# Fitting a nanobody to the surface of ArsD

The site considered here on ArsD, an arsenite efflux transporter metallochaperone from Halanaerobiales, poses a problem of mixed chemistry. Its loops offer asparagine, histidine and sulfur-bearing side chains, while its helices set hydrophobic groups among amides. A binder has to cover the greasy surfaces without stranding polar groups that would otherwise bond to water.

Target sequence: MEKIKISVYEPPMCCSSGVCGPDVDDQLVEFSQTVKKLKEEGYTVERNSMNHNPFAFQNNQAVLSQVNDSGTENLPIIEINGEILTIGEYASYEEIKAAADKI

Starting nanobody sequence: QVQLQESGGGLVQPGGSLRLSCAASGFTSEPSTLSWVRQAPGEGREWVSGIDWDDGDTDYADSVKGRFTIARDNVKNTLYLLMDSLKSDDTAVYYCAKYVWILSGGRLILPASWGQGTQVTVSS

Structure prediction before any mutation:
């Protein structure tokens, strides 16, 4: 069975955990837990923020087109095996798992 | 014109350490990200680490997290990669890359400059 790769493209951020100083981003906290669970289950999960890994954006024409057309408003973008799952929102564990099961 | 020159590569035994440097010239005030990207023989380029040049915030590929440290010197305009606990899988040409991104409502323009690379070989 081929490994499923989940790629996440995120706007500029100071940290991915959702806890940056006094502010807590519940959506990012939940997504960090989702990523941890997926990695524990053997999925490859790559998170690429624009201010740390623009190389990943440059090498993904579909994602780069979304950013160049509408800016960071279309981020985050989540792909599974190179196909876009969501645009402008983080997917839940259940959504990602359901999409991965259909491959 | 941004120019990037890497140095510090070499031959090292497994478990060893190296420090790579990337001297950058032609620095501008635009938002930029400096990165290390490596390429092993016969393989594609793999992002290793990046630093947001404006606030110093850093990130790493999972394969190097805990072993590599990216750092900057804003006075010398020099990017560093301190590599510890080197493994044979780390053998590659290491490139320094600078991305300048211009945001107007989030629109990204990605002019990028690449260095010539420095060879790191981890072999017993």
């Amino acid at each position: 069975m081929e490994k499923i790769k989940i790629s996440v493209y995120e706007p500029p951020m100071c940290c991915s955990s959702g806890v940056c100083g006094p502010d807590v981003d519940d959506q990012l906290v939940e997504f960090s837990q989702t990523v941890k669970k997926l990695k524990e289950e053997g999925y490859t999960v790559e998170r690429n923020s624009m201010n740390h890994n623009p190389f990943a954006f440059q090498n993904n024409q579909a994602v780069l087109s979304q950013v160049n057309d509408s800016g960071t408003e279309n981020l985050p973008i989540i792909e599974i095996n190179g196909e876009i799952l969501t645009i402008g929102e983080y997917a839940s564990y259940e959504e990602i798992k359901a999409a991965a099961d259909k491959i | 014109q941004v120019q990037l020159q890497e140095s510090g590569g070499g031959l090292v035994q497994p478990g060893g350490s190296l420090r790579l440097s990337c001297a950058a010239s032609g620095f501008t005030s635009e938002p930029s990200t400096l990165s290390w990207v490596r390429q092993a023989p016969g393989e594609g380029r793999e992002w290793v680490s990046g630093i947001d040049w404006d606030d110093g915030d850093t990130d790493y590929a999972d394969s190097v997290k805990g072993r590599f440290t990216i750092a900057r010197d804003n006075v010398k305009n020099t990017l560093y990669l301190l590599m510890d606990s080197l493994k044979s899988d780390d053998t590659a040409v290491y490139y320094c890359a600078k991305y300048v991104w211009i945001l107007s409502g989030g629109r990204l323009i990605l002019p990028a400059s690449w260095g010539q690379g420095t060879q790191v070989t981890v072999s017993s």

All structures and changes in binding described here come from computation, and none has been measured. Numbering runs sequentially along each chain and follows no antibody scheme. Residues belong to the binder unless marked as the target's. Each variant is made from, and compared with, the parent sequence, meaning the best design so far.

## L103A+R107K

In CDR3, L103 has no lasting contact and R107 rests against target N68. Following L103A+R107K, the target is predicted to be bound far worse than by the parent sequence. The variant cannot be placed reliably, so its contacts offer no explanation.

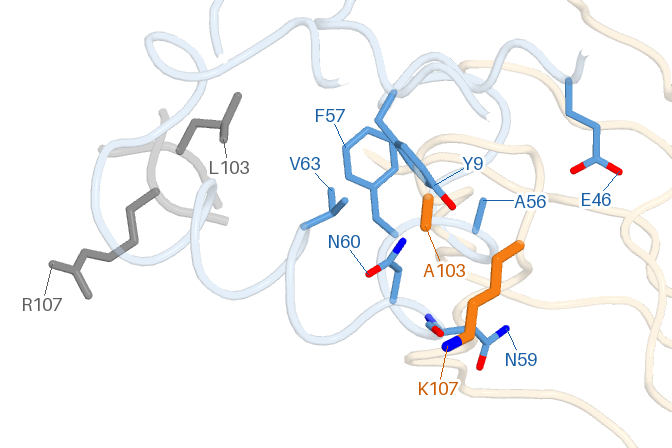
R107K+L103A is overlaid on the parent pose near target F57, N59 and N60, with old side chains gray, new ones orange and target residues blue. In every panel, a dashed line is a polar contact in that particular model; only those that persist from model to model count as bonds in the text.

## D59P+L108Y+L110I

D59 in CDR2 lies against target H52, while in CDR3, L108 meets target M50 and V67 and L110 meets target Q58. Modeling suggests that the binder loses affinity upon these substitutions. Its position is uncertain, but proline may strain the backbone, or the reshaped CDR3 side chains may fit poorly.

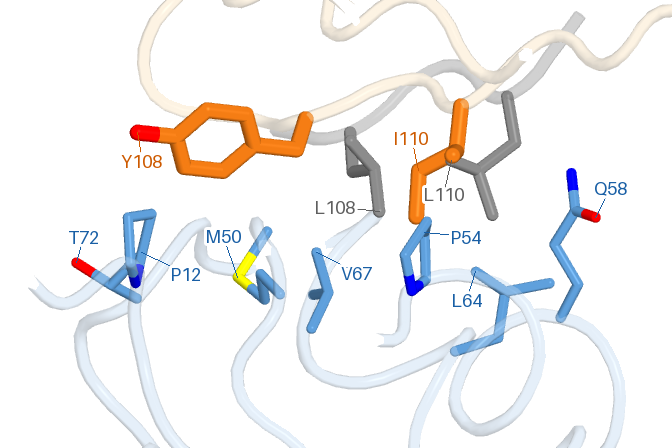
L108Y+L110I is shown with target M50, Q58 and V67.

## S35R+D57G

S35 in CDR1 grazes target H52. D57 in CDR2 contacts target C14 and H52, its backbone hydrogen-bonding to the histidine. In this variant, the predicted interaction is greatly weakened. No clear binding mode emerges; arginine may crowd the interface, or glycine may loosen CDR2.

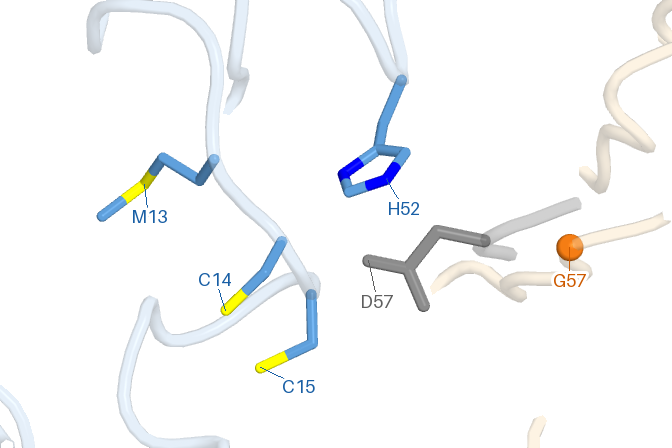
D57G is shown with target C14, C15 and H52.

## G50R+D57K+I109L

G50 in CDR2 brushes target H52, which D57 also holds, and I109 in CDR3 skims target N68. Where these substitutions are made, computed affinity falls steeply. The geometry is unresolved, although two long cationic side chains are plausibly hard to accommodate around one histidine.

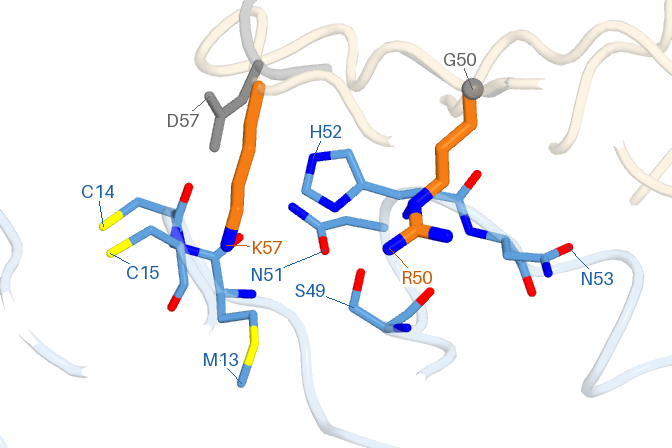
D57K+G50R is overlaid on the parent pose near target C14, N51 and H52.

## T33V+D59Q

T33 in CDR1 hydrogen-bonds to the backbone of target N51 and nestles against target N51, H52 and P54, while D59 touches target H52. Following T33V+D59Q, the target is expected to be bound far less well. No dependable pose results. Valine keeps threonine's shape without its hydroxyl, so the hydrogen bond is a suspect, though D59Q may contribute.

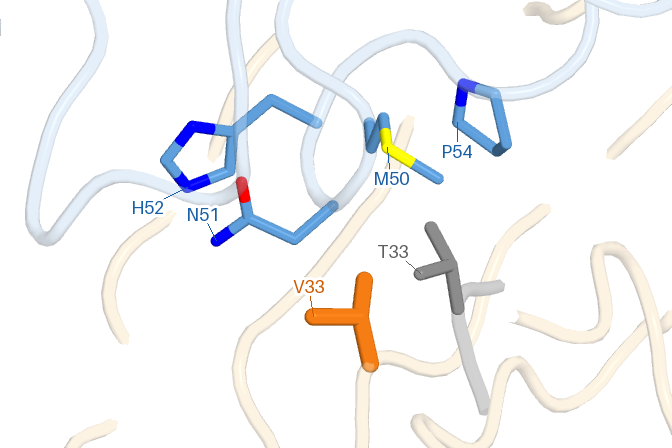
T33V is shown with target N51, H52 and P54.

## S35I+D52Y+G105H

D52 in CDR2 hydrogen-bonds to target N51, S35 just reaches target H52, and G105 in CDR3 has no regular partner. Modeling suggests that this combination costs affinity. The placement is doubtful, but tyrosine may be too large to reproduce aspartate's bond.

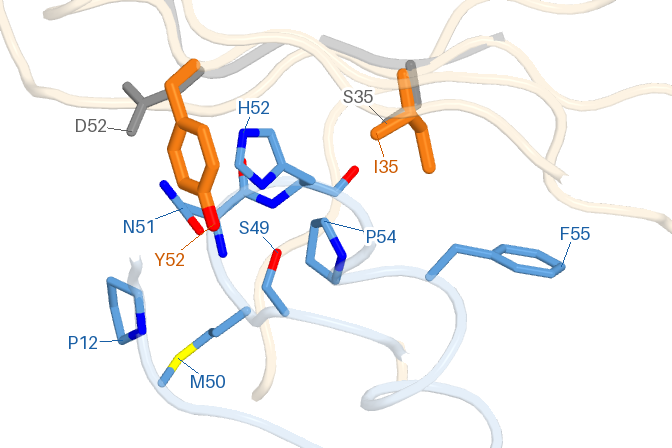
D52Y+S35I is overlaid on the parent pose near target N51, H52 and P54.

## S35W+R107V

S35 sits at the edge of target H52, and R107 leans on target N68. In the S35W+R107V variant, the modeled interaction is much weaker. There is no trustworthy structure, so crowding by the large indole is only a guess.

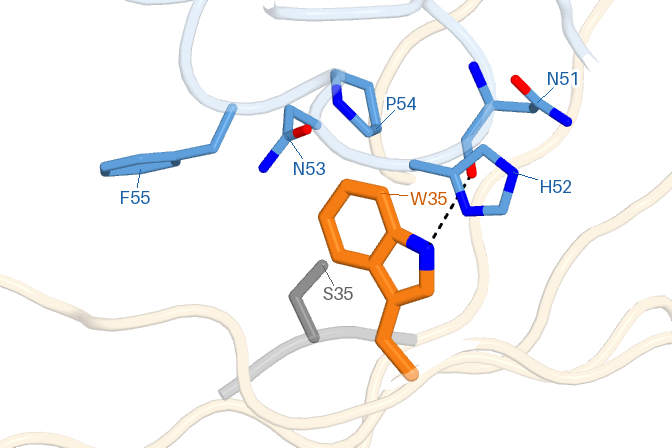
S35W is shown with target H52, P54 and F55.

## T33K+G105Q+R107N

These substitutions replace the threonine bonded to the backbone of target N51, an unengaged glycine and the arginine beside target N68. Where they are made, predicted affinity drops sharply. The binder finds no convincing orientation, perhaps because lysine cannot fit threonine's close quarters.

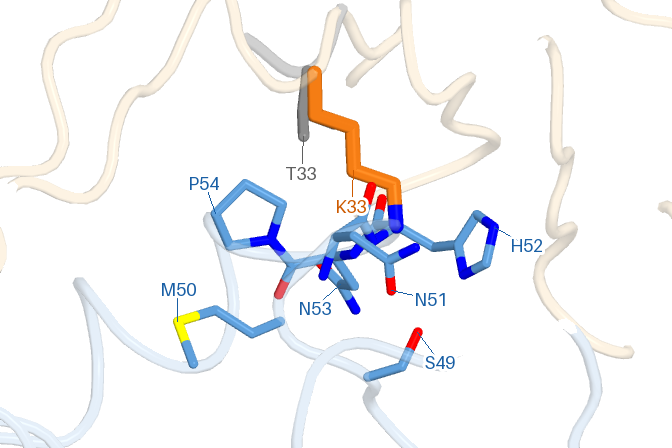
T33K is overlaid on the parent pose near target N51, H52 and P54.

## G56D

G56 in CDR2 makes no persistent contact. Following G56D alone, the target is predicted to be bound far worse than by the parent sequence. The pose is uncertain, and no direct contact explains the loss. In this sequence, aspartate joins D54, D55 and D57 in an acidic run that might disturb the loop.

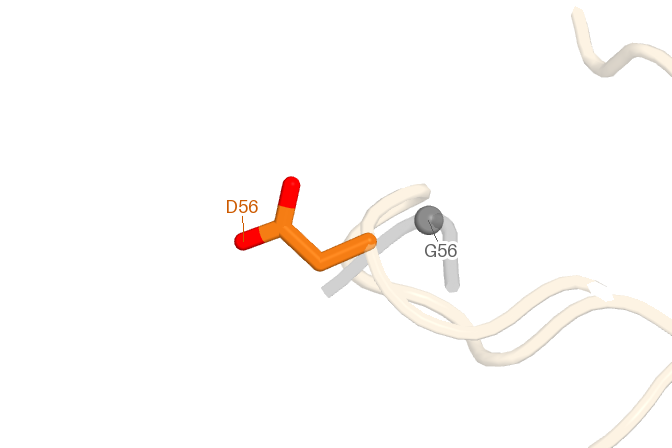
G56D is overlaid on the parent pose, with no target residue close enough to draw.

## W53T+D54S+Y99F

W53 and D54 in CDR2 have no stable target partners. Y99 in CDR3 lies against target P54, F55 and Q58 and hydrogen-bonds to that glutamine. Modeling suggests that the binder gains affinity, and this variant becomes the parent sequence.

F99 keeps the packing without the hydrogen bond, so the hydroxyl appears dispensable. T53 and S54 remain unengaged, although they could act through the loop's shape or charge. No single substitution can take the credit.

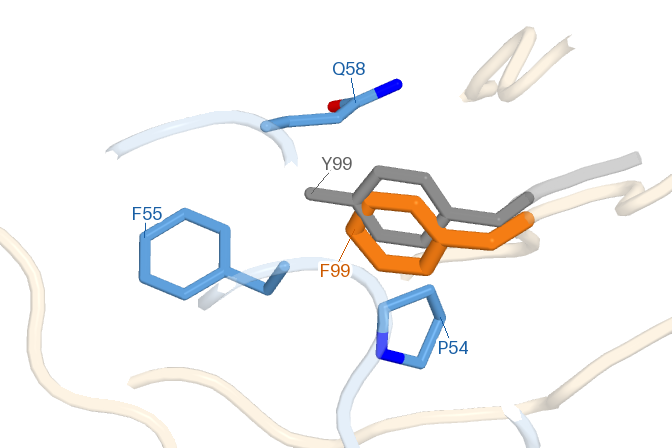
Y99F is shown with target P54, F55 and Q58.

## T33V+S35D+L110D

T33 bonds to the backbone of target N51, and S35 grazes target H52. L110 now covers target P54 and Q58, its backbone bonding to the latter. In this variant, the computed interaction is severely weakened. No reliable pose remains; losing the threonine hydroxyl and burying new carboxylates could both be costly.

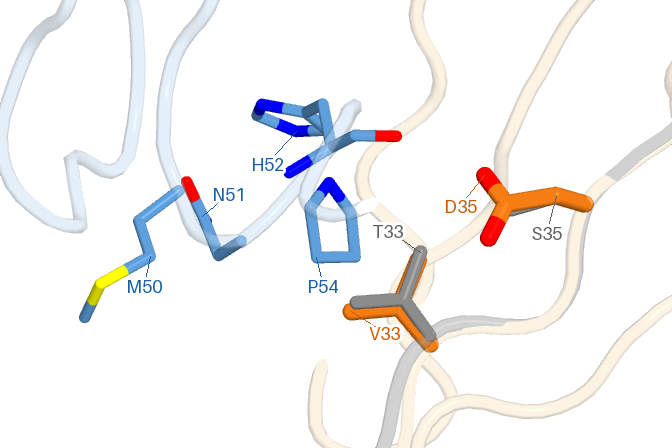
T33V+S35D is overlaid on the parent pose near target N51, H52 and P54.

## G50A+L108I

G50 lightly touches target H52, and L108 sits against target M50 and V67. Where G50A+L108I is made, predicted affinity declines.

A50 stays marginal, while I108 only skims target V67, N68 and G71. Elsewhere, W101 leaves target P12, L103 leaves target M50, and L110 loses its backbone bond to target Q58. Isoleucine branches closer to the backbone than leucine and may unseat CDR3, though its effect is not isolated.

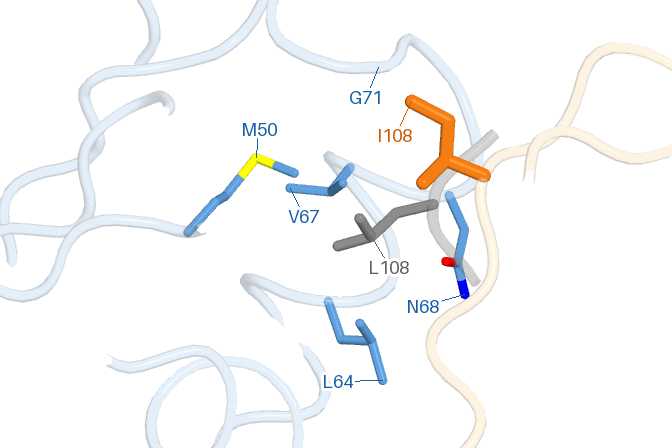
L108I is shown with target M50, V67, N68 and G71.

## D52H+F99N+R107Q

D52 bonds to target N51, F99 contacts target P54, F55 and Q58, and R107 now only brushes target V67 and N68. Following these substitutions, the target is expected to be bound far more weakly. The complex is poorly defined, but trading a phenyl ring for a small amide probably sacrifices packing, and histidine may not replace aspartate's bond.

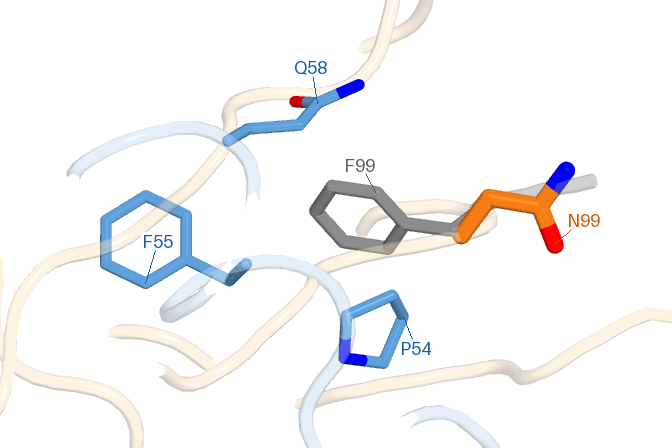
F99N is overlaid on the parent pose near target P54, F55 and Q58.

## G50T

G50 makes only glancing contact with target H52. Modeling suggests that, upon G50T, the binder retains about the same affinity, and the parent sequence stays.

T50 presses against target H52 and hydrogen-bonds to its backbone. The pose shifts, so that W101 trades target P12 for target M50 and F57, bonding to the methionine's backbone, while T33 loses its packing against target N51 and H52. The gains and losses seem to cancel.

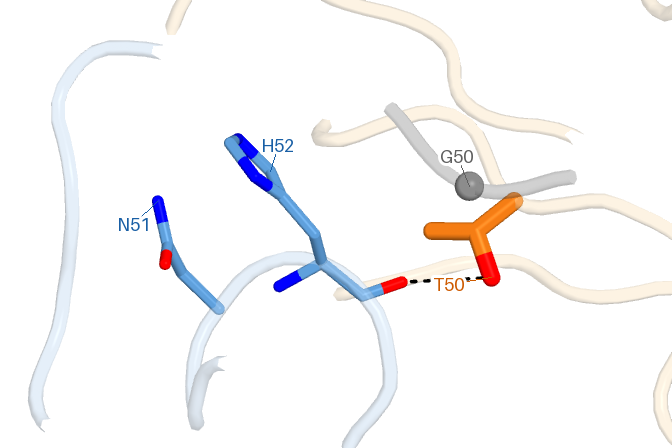
G50T is shown with target N51 and H52.

## G56D+R107S

G56 still lacks a steady partner, and R107 is marginal at target V67 and N68. In the G56D+R107S variant, the predicted interaction is strengthened, making it the parent sequence.

D56 stays unengaged and S107 merely grazes target N68, so the contacts do not explain the gain. G56D fares badly alone in the starting sequence. Perhaps D54S has since made room for another negative charge, or perhaps R107S outweighs a continuing cost.

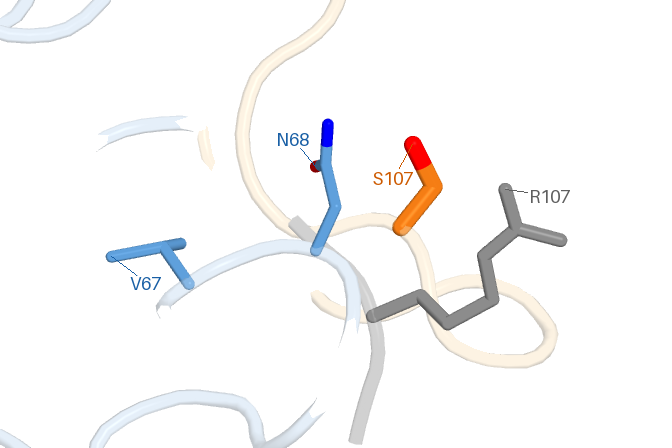
R107S is shown with target V67 and N68.

## W101Y

W101 in CDR3 rests on target P12 and N51. Where W101Y is made, the binder's computed affinity falls. Y101 keeps target N51 but exchanges target P12 for M50. Since this substitution comes alone, it suggests that the broader indole fills this space better than a phenol.

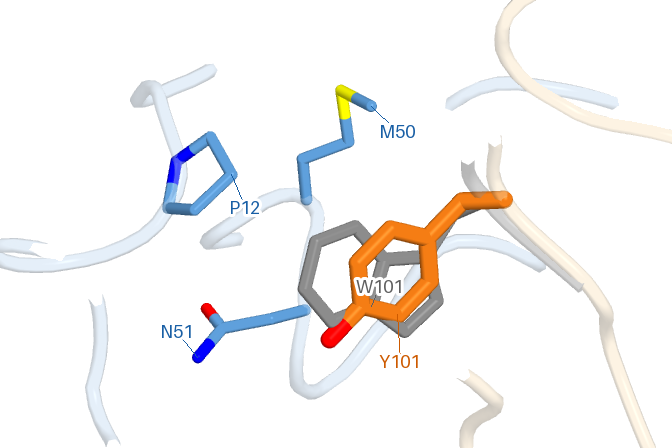
W101Y is shown with target P12, M50 and N51.

## P111T

P111 in CDR3 scarcely reaches target Q58. Following P111T, the target is predicted to be bound far better, and this variant becomes the parent sequence.

T111 itself has no lasting contact. However, W101 gains a hydrogen bond to the backbone of target M50 while leaving target P12 and N51, and D57 gains packing against target C15. L108 loses target M50, and framework K65 approaches the like-charged target K39. Removing proline's backbone constraint probably lets CDR3 settle differently, with benefits that outweigh those costs.

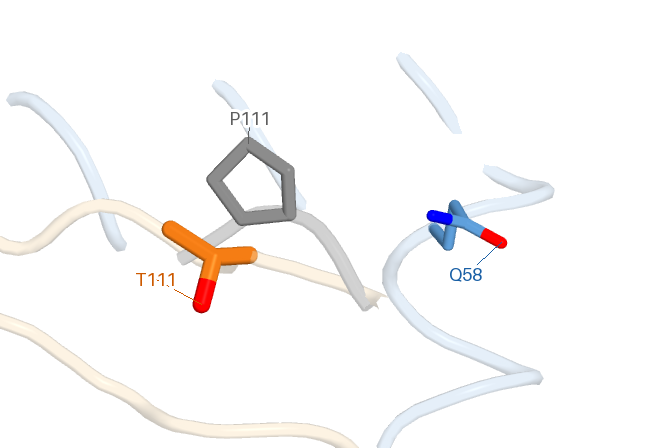
P111T is shown with target Q58.

## T33H+F99K

T33 retains its hydrogen bond and its contacts with target N51, H52 and P54, while F99 lies on target P54 and F55. Modeling suggests that T33H+F99K causes a large loss of affinity. No credible pose is found. Histidine may be too bulky, and lysine would bring charge onto a hydrophobic patch.

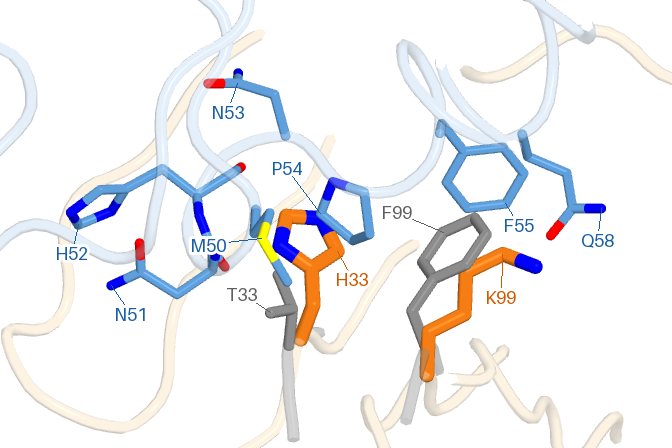
T33H+F99K is shown with target N51, H52, P54 and F55.

## D55L+L108M

D55 in CDR2 brushes target C14. L108 contacts target V67 and G71, and its backbone hydrogen-bonds to target N68. In this variant, the modeled interaction is essentially preserved, and the parent sequence stays.

L55 now rests against target C14, and D52 gains packing against target N51. M108 keeps target V67 and the backbone-to-backbone bond with target N68, but gives up leucine's other contacts. Added packing in CDR2 may offset a looser CDR3.

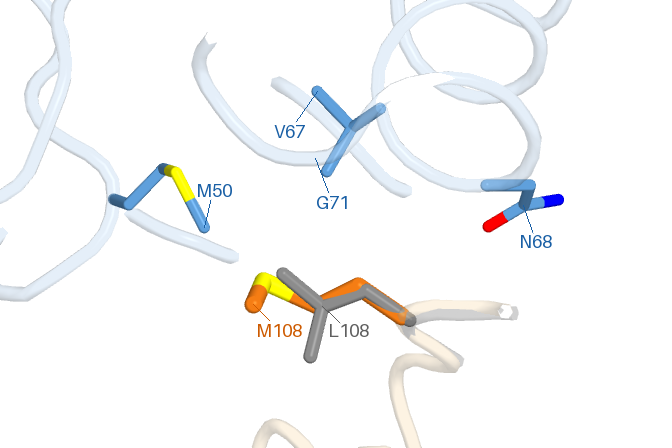
L108M is shown with target V67, N68 and G71.

## The resulting design

The best design carries W53T+D54S+G56D+Y99F+R107S+P111T. It is predicted to bind far better than the starting nanobody, with a confidently modeled interface.

Final sequence: QVQLQESGGGLVQPGGSLRLSCAASGFTSEPSTLSWVRQAPGEGREWVSGIDTSDDDTDYADSVKGRFTIARDNVKNTLYLLMDSLKSDDTAVYYCAKFVWILSGGSLILTASWGQGTQVTVSS

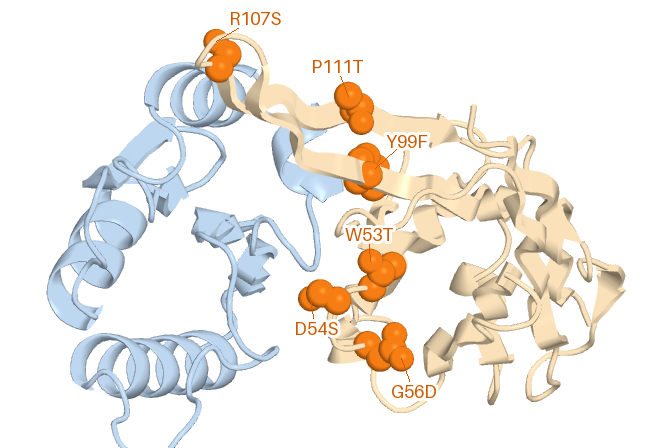
The final complex has the target in pale blue and the binder in pale orange, with side chains that differ from the start as orange spheres.

## What this target wants from a binder

The predictions favor a hydrophobic cover over target P54 and F55. Framework V37, R45, W47 and W114 surround the phenylalanine, F99 meets both residues, and L110 spans target P54 and Q58. Position 99 appears to want an aromatic ring, with no need for a hydroxyl.

Tryptophan is preferred to tyrosine at position 101, where it ultimately contacts target M50, P54, F57, L64 and V67 and bonds to the methionine's backbone. Leucine, or perhaps methionine, suits position 108, lying against target V67 while its backbone pairs with target N68.

Along the target's polar loop, the predictions favor keeping short hydrogen-bonding residues: T33 and D52 for target N51, and D57 for target H52. Framework D62 adds a salt bridge to target K39, though no variant tests it.

The models argue against replacing T33 or S35, putting polar or charged side chains at positions 99 and 110, and using isoleucine or tyrosine at 108, although all of these warnings rest on combined substitutions. Most retained substitutions make little direct contact, so the favored approach is to preserve the contact residues and adjust the loops that present them, most clearly with threonine in place of proline at 111.